User: What surface does this 75-residue minibinder cover on its target, a DUF4440 domain-containing protein?

Target: MDNHFEQVRDIWVNAFFTGNYDILSHYEDEHFKVIYEKEGITEGSATRYEKIADAVKNGVWKPQKPNVQSEEYEFDINNTECKVTIELENDGTVIQELWVYTNEWKIVELRFCKTKHLHKLH

Starting binder: SEIRRRLEALKEEFKALMADEEISRKEAQERLESIIERAKELYKQAEGELKEEVMKFYVLLLDSRTFYQPPSNNQ

Computed backbone of the complex, before any changes:
Amino acid sequence: MDNHFEQVRDIWVNAFFTGNYDILSHYEDEHFKVIYEKEGITEGSATRYEKIADAVKNGVWKPQKPNVQSEEYEFDINNTECKVTIELENDGTVIQELWVYTNEWKIVELRFCKTKHLHKLH
Amino acid sequence: SEIRRRLEALKEEFKALMADEEISRKEAQERLESIIERAKELYKQAEGELKEEVMKFYVLLLDSRTFYQPPSNNQ
């Protein structure tokens, strides 16, 4: 049931770390947003791929993969939405991904939180 | 403008940091956090089109920081 989603997500993650903005944009929704809660900044999709392309061209796109303490997958009843909650090992940073399936899985939101959300209460 | 000059200087610092193959993870993070704080101040001061350019650079730094973790503390 969820093996296809994990494969799509793995492709998306790898595309980010390698700066493959064509593949990245394929798996990101047209209205995809990256939200940095602590900094109060929201990045829309309009400038994201140019930013990554320029950084790759200039040799400065070198994000490091974090040490992940936990990943939790929460699918809705129809298996058309998935919230992924990631807790990073070193500083307790919480990352949330919201994925939606229509005819393929696409991420619609990436959120960098400081506090782990209590999703288990639902 | 002064803000443009400061932006380009921060970009050069970031480029040098990313090209440094000998720097420790701890030192790299400390320098990145310094660049981030100065970019944040620049963003507060920037206006108009230049503010959008500073924001794009600031987000690029945050992309690097979020996935560029310090060495694990030894507890």

Expert: It covers a patch of helices, strands and loops, where aromatic target residues such as Phe16, Tyr36, Trp61 and Phe112 lie alongside charged Glu39 and Lys51. The binder's third helix makes most contacts, while its first meets the target loop around Val60. All structures and binding effects here are inferred by computation, not observed. Each mutant is compared with the parent, the best design so far.

User: Binder Leu62, in helix 3, touches target Tyr36 and Glu39, and Tyr68, in the following loop, touches target Gln64. Do Leu62Lys and Tyr68Thr together make the binder less effective?

Expert: Yes, far less effective, by prediction. Lys62 forms a salt bridge with target Glu39, but binder Arg65 loses its own. Thr68 makes no lasting contact, and binder Phe67 loses its backbone hydrogen bond to target Gln64. Either replacement could be responsible.

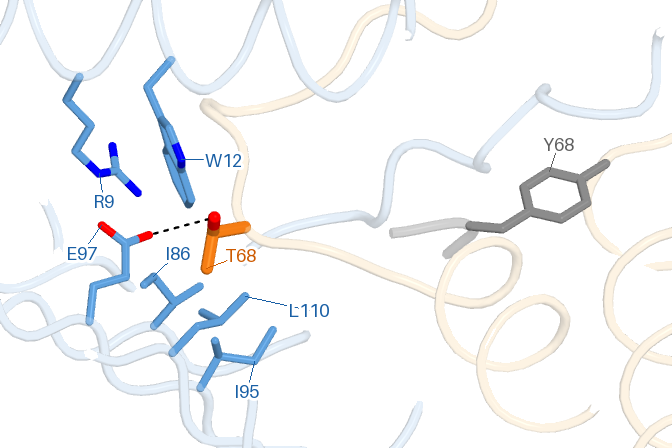
Tyr68Thr, old side chain gray and new orange, with target Arg9, Trp12, Ile86, Ile95, Glu97 and Leu110 in blue. Dashes in these pictures mark polar contacts in a single prediction; the text goes by what most predictions agree on, which may be fewer bonds.

User: Lys56, in helix 3, rests against target Lys51. Which way does Lys56Ile shift affinity?

Expert: Upward; predicted affinity rises, and this mutant becomes the parent. Ile56 touches target Thr47 as well as Lys51, probably fitting against their nonpolar portions.

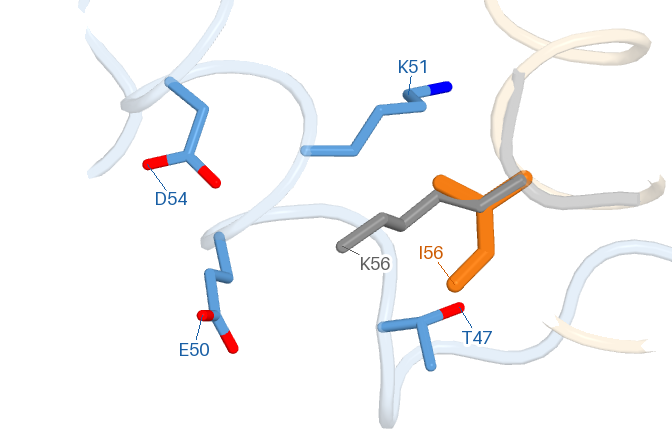
Lys56Ile with target Thr47, Glu50, Lys51 and Asp54.

User: Met18, in helix 1, touches target Val60 and makes a backbone hydrogen bond to target Lys62. Does Met18Leu, with Leu62Ser beside target Tyr36 and Glu39, reduce the binder's hold?

Expert: Yes, the predicted hold is greatly reduced. No reliable bound arrangement emerges, so contacts cannot show which replacement matters.

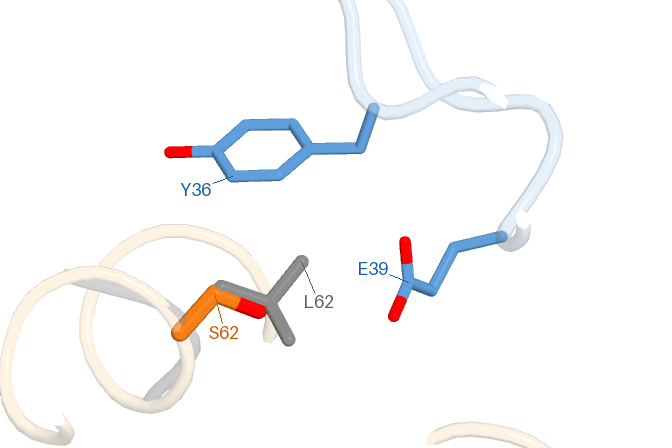
Leu62Ser overlaid on the parent's pose, with target Tyr36 and Glu39.

User: Phe14, in helix 1, also lies against target Val60. Does Phe14Tyr make binding less effective?

Expert: Yes, much less effective in the model. Tyr14 keeps that contact and adds a hydrogen bond to Val60's backbone, so the contacts do not explain the loss.

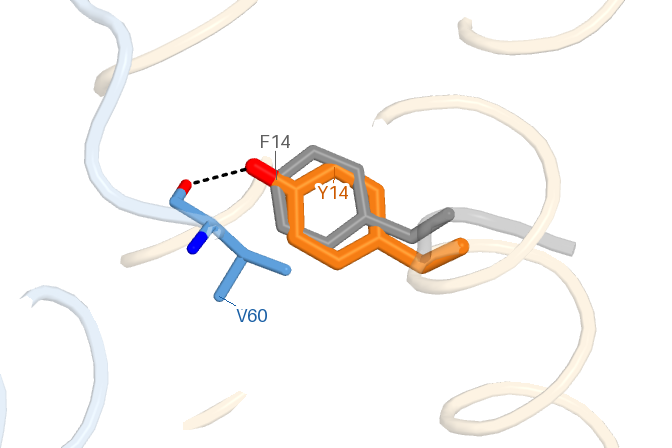
Phe14Tyr with target Val60.

User: Binder loop residue Gln69 touches target Lys65 and Pro66. Predict how Gln69Lys shifts affinity.

Expert: Downward; affinity is expected to drop. Lys69 only grazes target Gln64 and Lys65, perhaps because like charges repel.

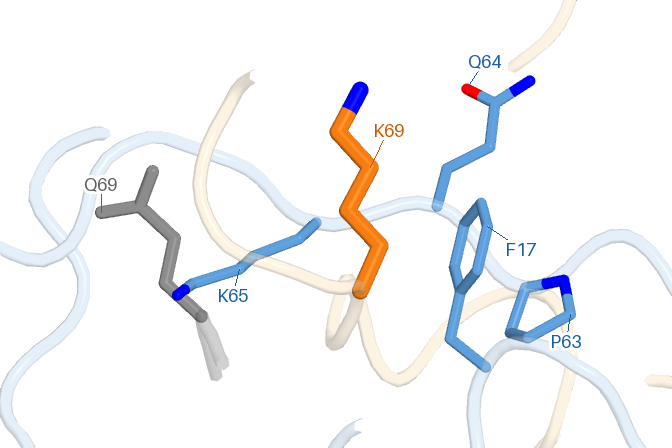
Gln69Lys with target Phe17, Pro63, Gln64 and Lys65.

User: Ile56 sits against target Thr47 and Lys51. Does Ile56Gln loosen the hold?

Expert: Yes, the computed hold is far weaker. Gln56 hardly reaches either residue, and binder Phe67 loses contact with target Phe16. A polar amide seems a poor substitute for isoleucine's packing.

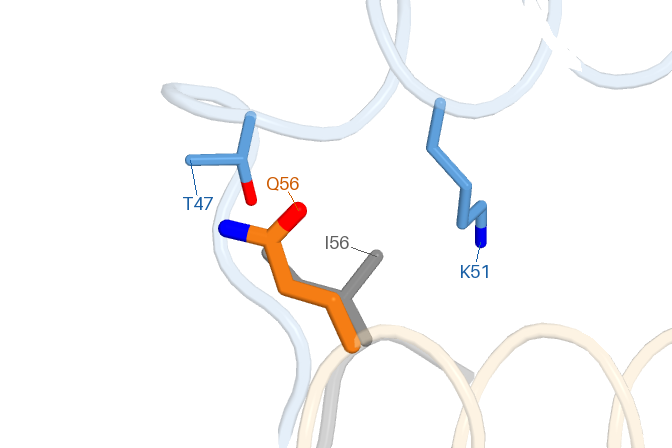
Ile56Gln with target Thr47 and Lys51.

User: Leu62 contacts target Tyr36 and Glu39. Does Leu62Asn alone render the binder less effective?

Expert: Yes, it is predicted to be far less effective. Asn62 keeps only Tyr36, and the binder shifts. Despite some new contacts, binder Asp63 loses its hydrogen bond to target Tyr36, and binder Arg65 its bridge to target Glu39. Leucine's nonpolar bulk may keep the helix seated.

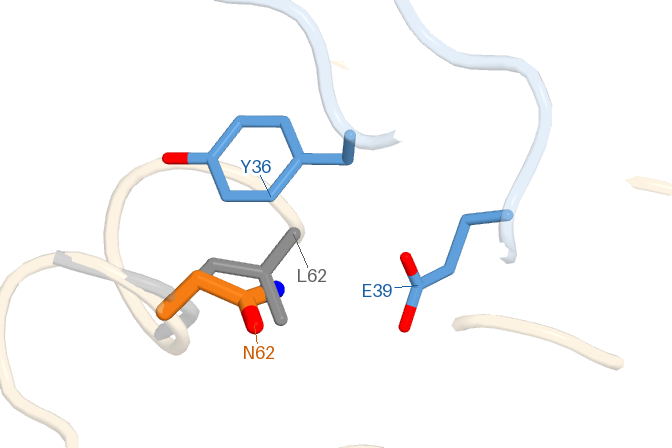
Leu62Asn with target Tyr36 and Glu39.

User: Back at the contact with target Thr47 and Lys51, which way does Ile56Asp move affinity?

Expert: Downward; modelled affinity falls steeply. Asp56 only brushes both residues. Although opposite in charge to Lys51, it is probably too short and polar to pack there.

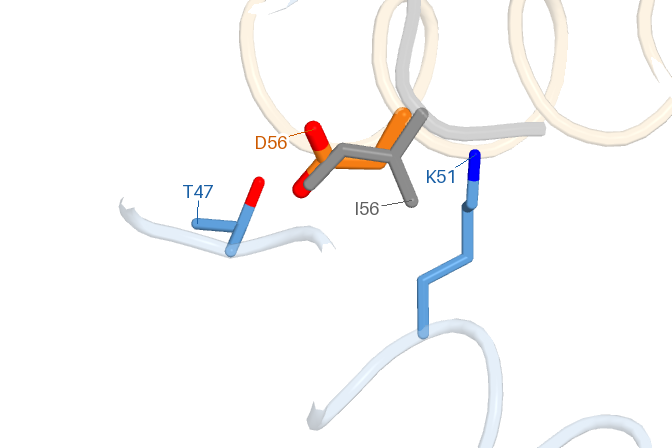
Ile56Asp with target Thr47 and Lys51.

User: Tyr58, in helix 3, leans on target Glu39 and Ile41. Does Tyr58Phe weaken the hold?

Expert: No, the predicted hold is about the same, and the parent stays. Phe58 keeps both contacts, suggesting that the hydroxyl adds little.

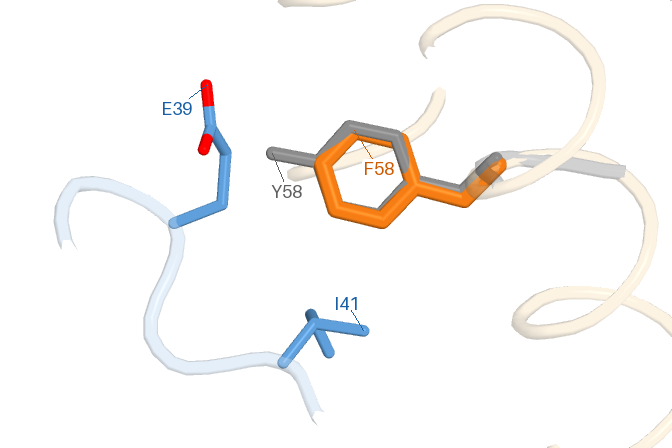
Tyr58Phe with target Glu39 and Ile41.

User: Does Phe14His, changing the ring against target Val60, make the binder less effective?

Expert: Yes, less effective by prediction. His14 still touches Val60, but a smaller, more polar ring may cover it less well.

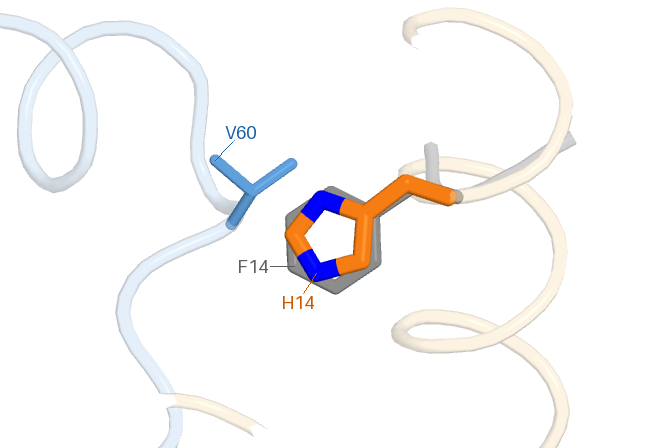
Phe14His with target Val60.

User: Met55, in helix 3, touches target Ile41. Where does affinity go when Met55Phe accompanies Phe14Tyr, beside target Val60?

Expert: Upward; computed affinity rises, and both replacements enter the parent. Tyr14 stays on Val60, while Phe55 touches target Ile41 and Glu43. Since Phe14Tyr alone fares badly, the gain appears to come from Phe55, perhaps through its broad ring covering the target strand.

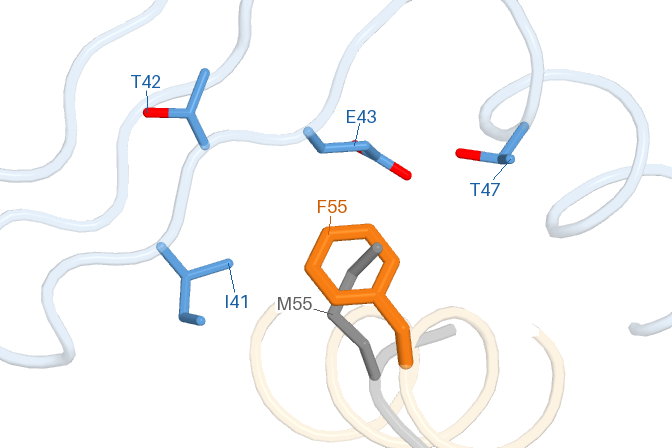
Met55Phe with target Ile41, Thr42, Glu43 and Thr47.

User: Leu60, in helix 3, nestles among target Lys51, Ala55 and Trp61. Does Leu60Asp reduce the hold?

Expert: Yes, the predicted hold drops sharply. The model finds no dependable placement, plausibly because burying a charge in this largely nonpolar spot is costly.

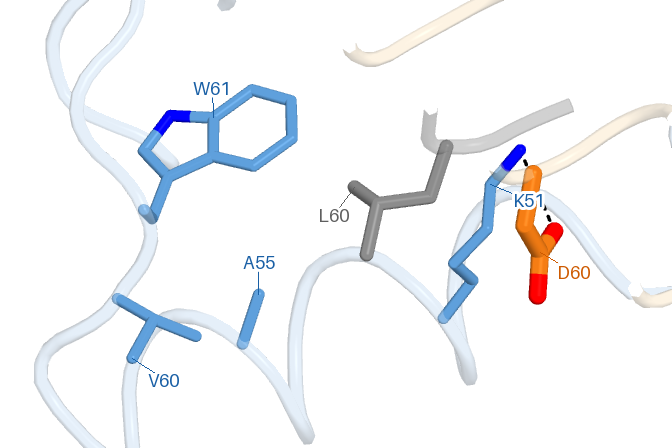
Leu60Asp with target Lys51, Ala55, Val60 and Trp61.

User: Does Leu62Pro, at the contact with target Tyr36 and Glu39, leave the binder less effective?

Expert: Yes, far less effective in the prediction. Its position on the target becomes uncertain. Proline removes leucine's bulk and probably distorts the helix too.

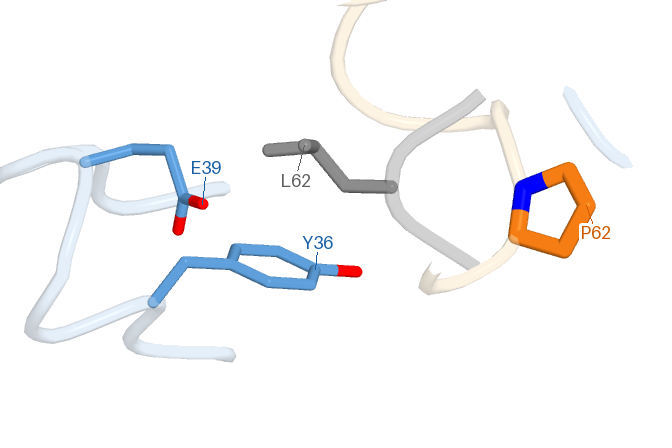
Leu62Pro overlaid on the parent's pose, with target Tyr36 and Glu39.

User: Thr66, late in helix 3, touches target Phe112. Predict the direction of affinity with Thr66Leu.

Expert: Upward; affinity is expected to rise, making this the parent. Leu66 touches the same ring, which likely suits a larger, nonpolar partner.

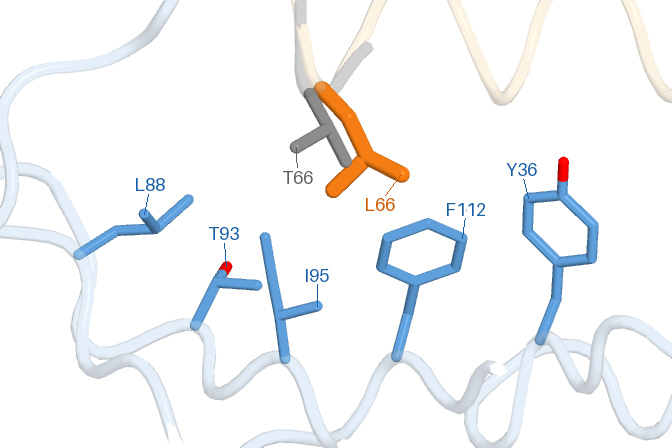
Thr66Leu with target Tyr36, Leu88, Thr93, Ile95 and Phe112.

User: Asp63, in helix 3, hydrogen-bonds to target Tyr36 and forms a salt bridge with target Lys51. Does Asp63Met lessen the hold?

Expert: Yes, the modelled hold is much weaker. Met63 reaches target Phe16, Trp61 and Pro63, but that packing apparently cannot replace the lost polar bonds.

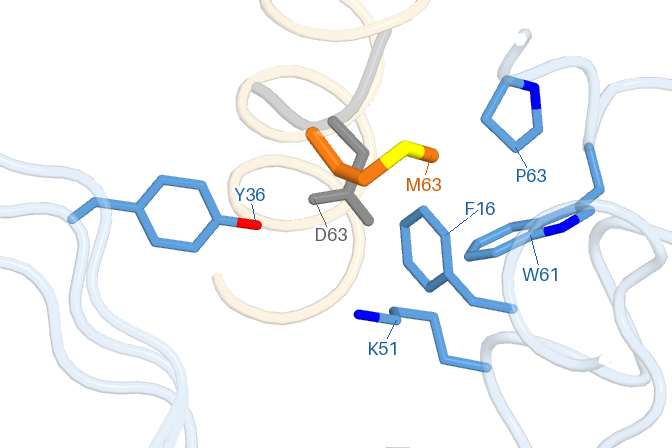
Asp63Met with target Phe16, Tyr36, Lys51, Trp61 and Pro63.

User: Ala19, in helix 1, grazes target Lys62, while Arg25, in helix 2, has no consistent target contact. Do Ala19Thr and Arg25His make binding less effective?

Expert: No, it is predicted to be about equally effective, and neither is kept. Thr19 still grazes Lys62 and His25 stays uninvolved, so both seem peripheral.

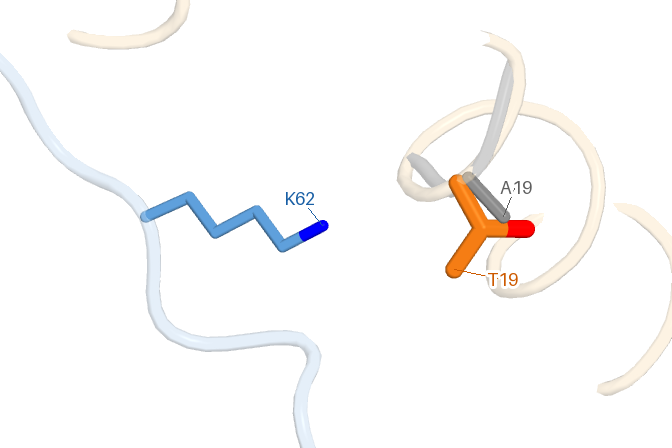
Ala19Thr with target Lys62.

User: Ile56 now lies against target Glu50 and Lys51. Which way does the reversal Ile56Lys shift affinity?

Expert: Neither way; predicted affinity is about unchanged, and Ile56 stays. Lys56 touches target Thr47, Glu50 and Lys51, and forms salt bridges with target Glu50 and Asp54. Those bridges, absent at the start, may explain why lysine matches isoleucine in this parent.

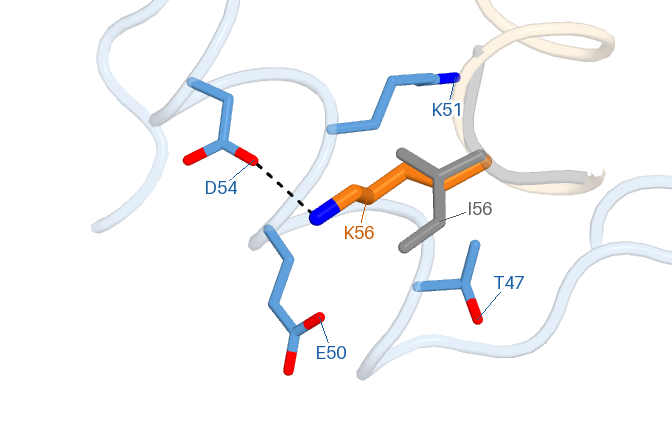
Ile56Lys with target Thr47, Glu50, Lys51 and Asp54.

User: Which design is best overall?

Expert: The one carrying Phe14Tyr, Met55Phe, Lys56Ile and Thr66Leu. It is predicted to bind far better than the start, with a confidently modelled interface.

Final binder: SEIRRRLEALKEEYKALMADEEISRKEAQERLESIIERAKELYKQAEGELKEEVFIFYVLLLDSRLFYQPPSNNQ

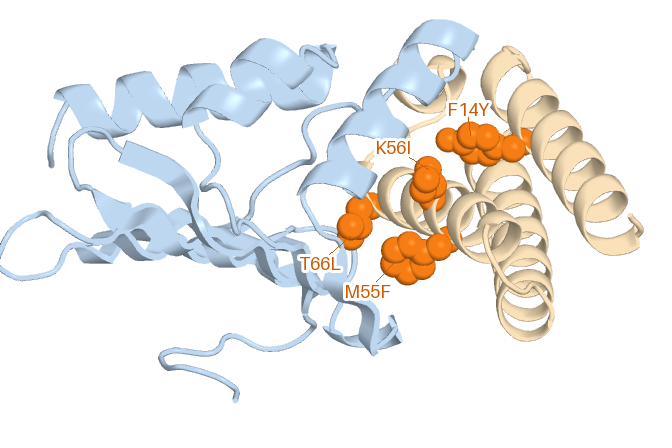
The final complex, target pale blue and binder pale orange, with replaced side chains as orange spheres.

User: What does this target want from a binder?

Expert: The predictions favor a largely nonpolar face on helix 3. That means Phe55 and either tested ring at 58 over target Ile41, Leu60 against target Trp61, Val59 and Leu62 on target Tyr36, and Leu66 on target Phe112. Binder Phe67, never varied, lies among target Phe16, Phe17 and Phe112.

They also favor keeping polar links from binder Asp63 to target Tyr36 and Lys51, and probably from binder Arg65 to target Glu39. Binder position 56 suits isoleucine, or lysine when it reaches nearby acids. In helix 1, Met18 and a large ring at 14 cover target Val60, though tyrosine there fares well only alongside Phe55.

The predictions disfavor glutamine or aspartate at binder position 56, aspartate at 60, asparagine or proline at 62, histidine at 14, lysine at 69, and trading Asp63's polar bonds for nonpolar bulk.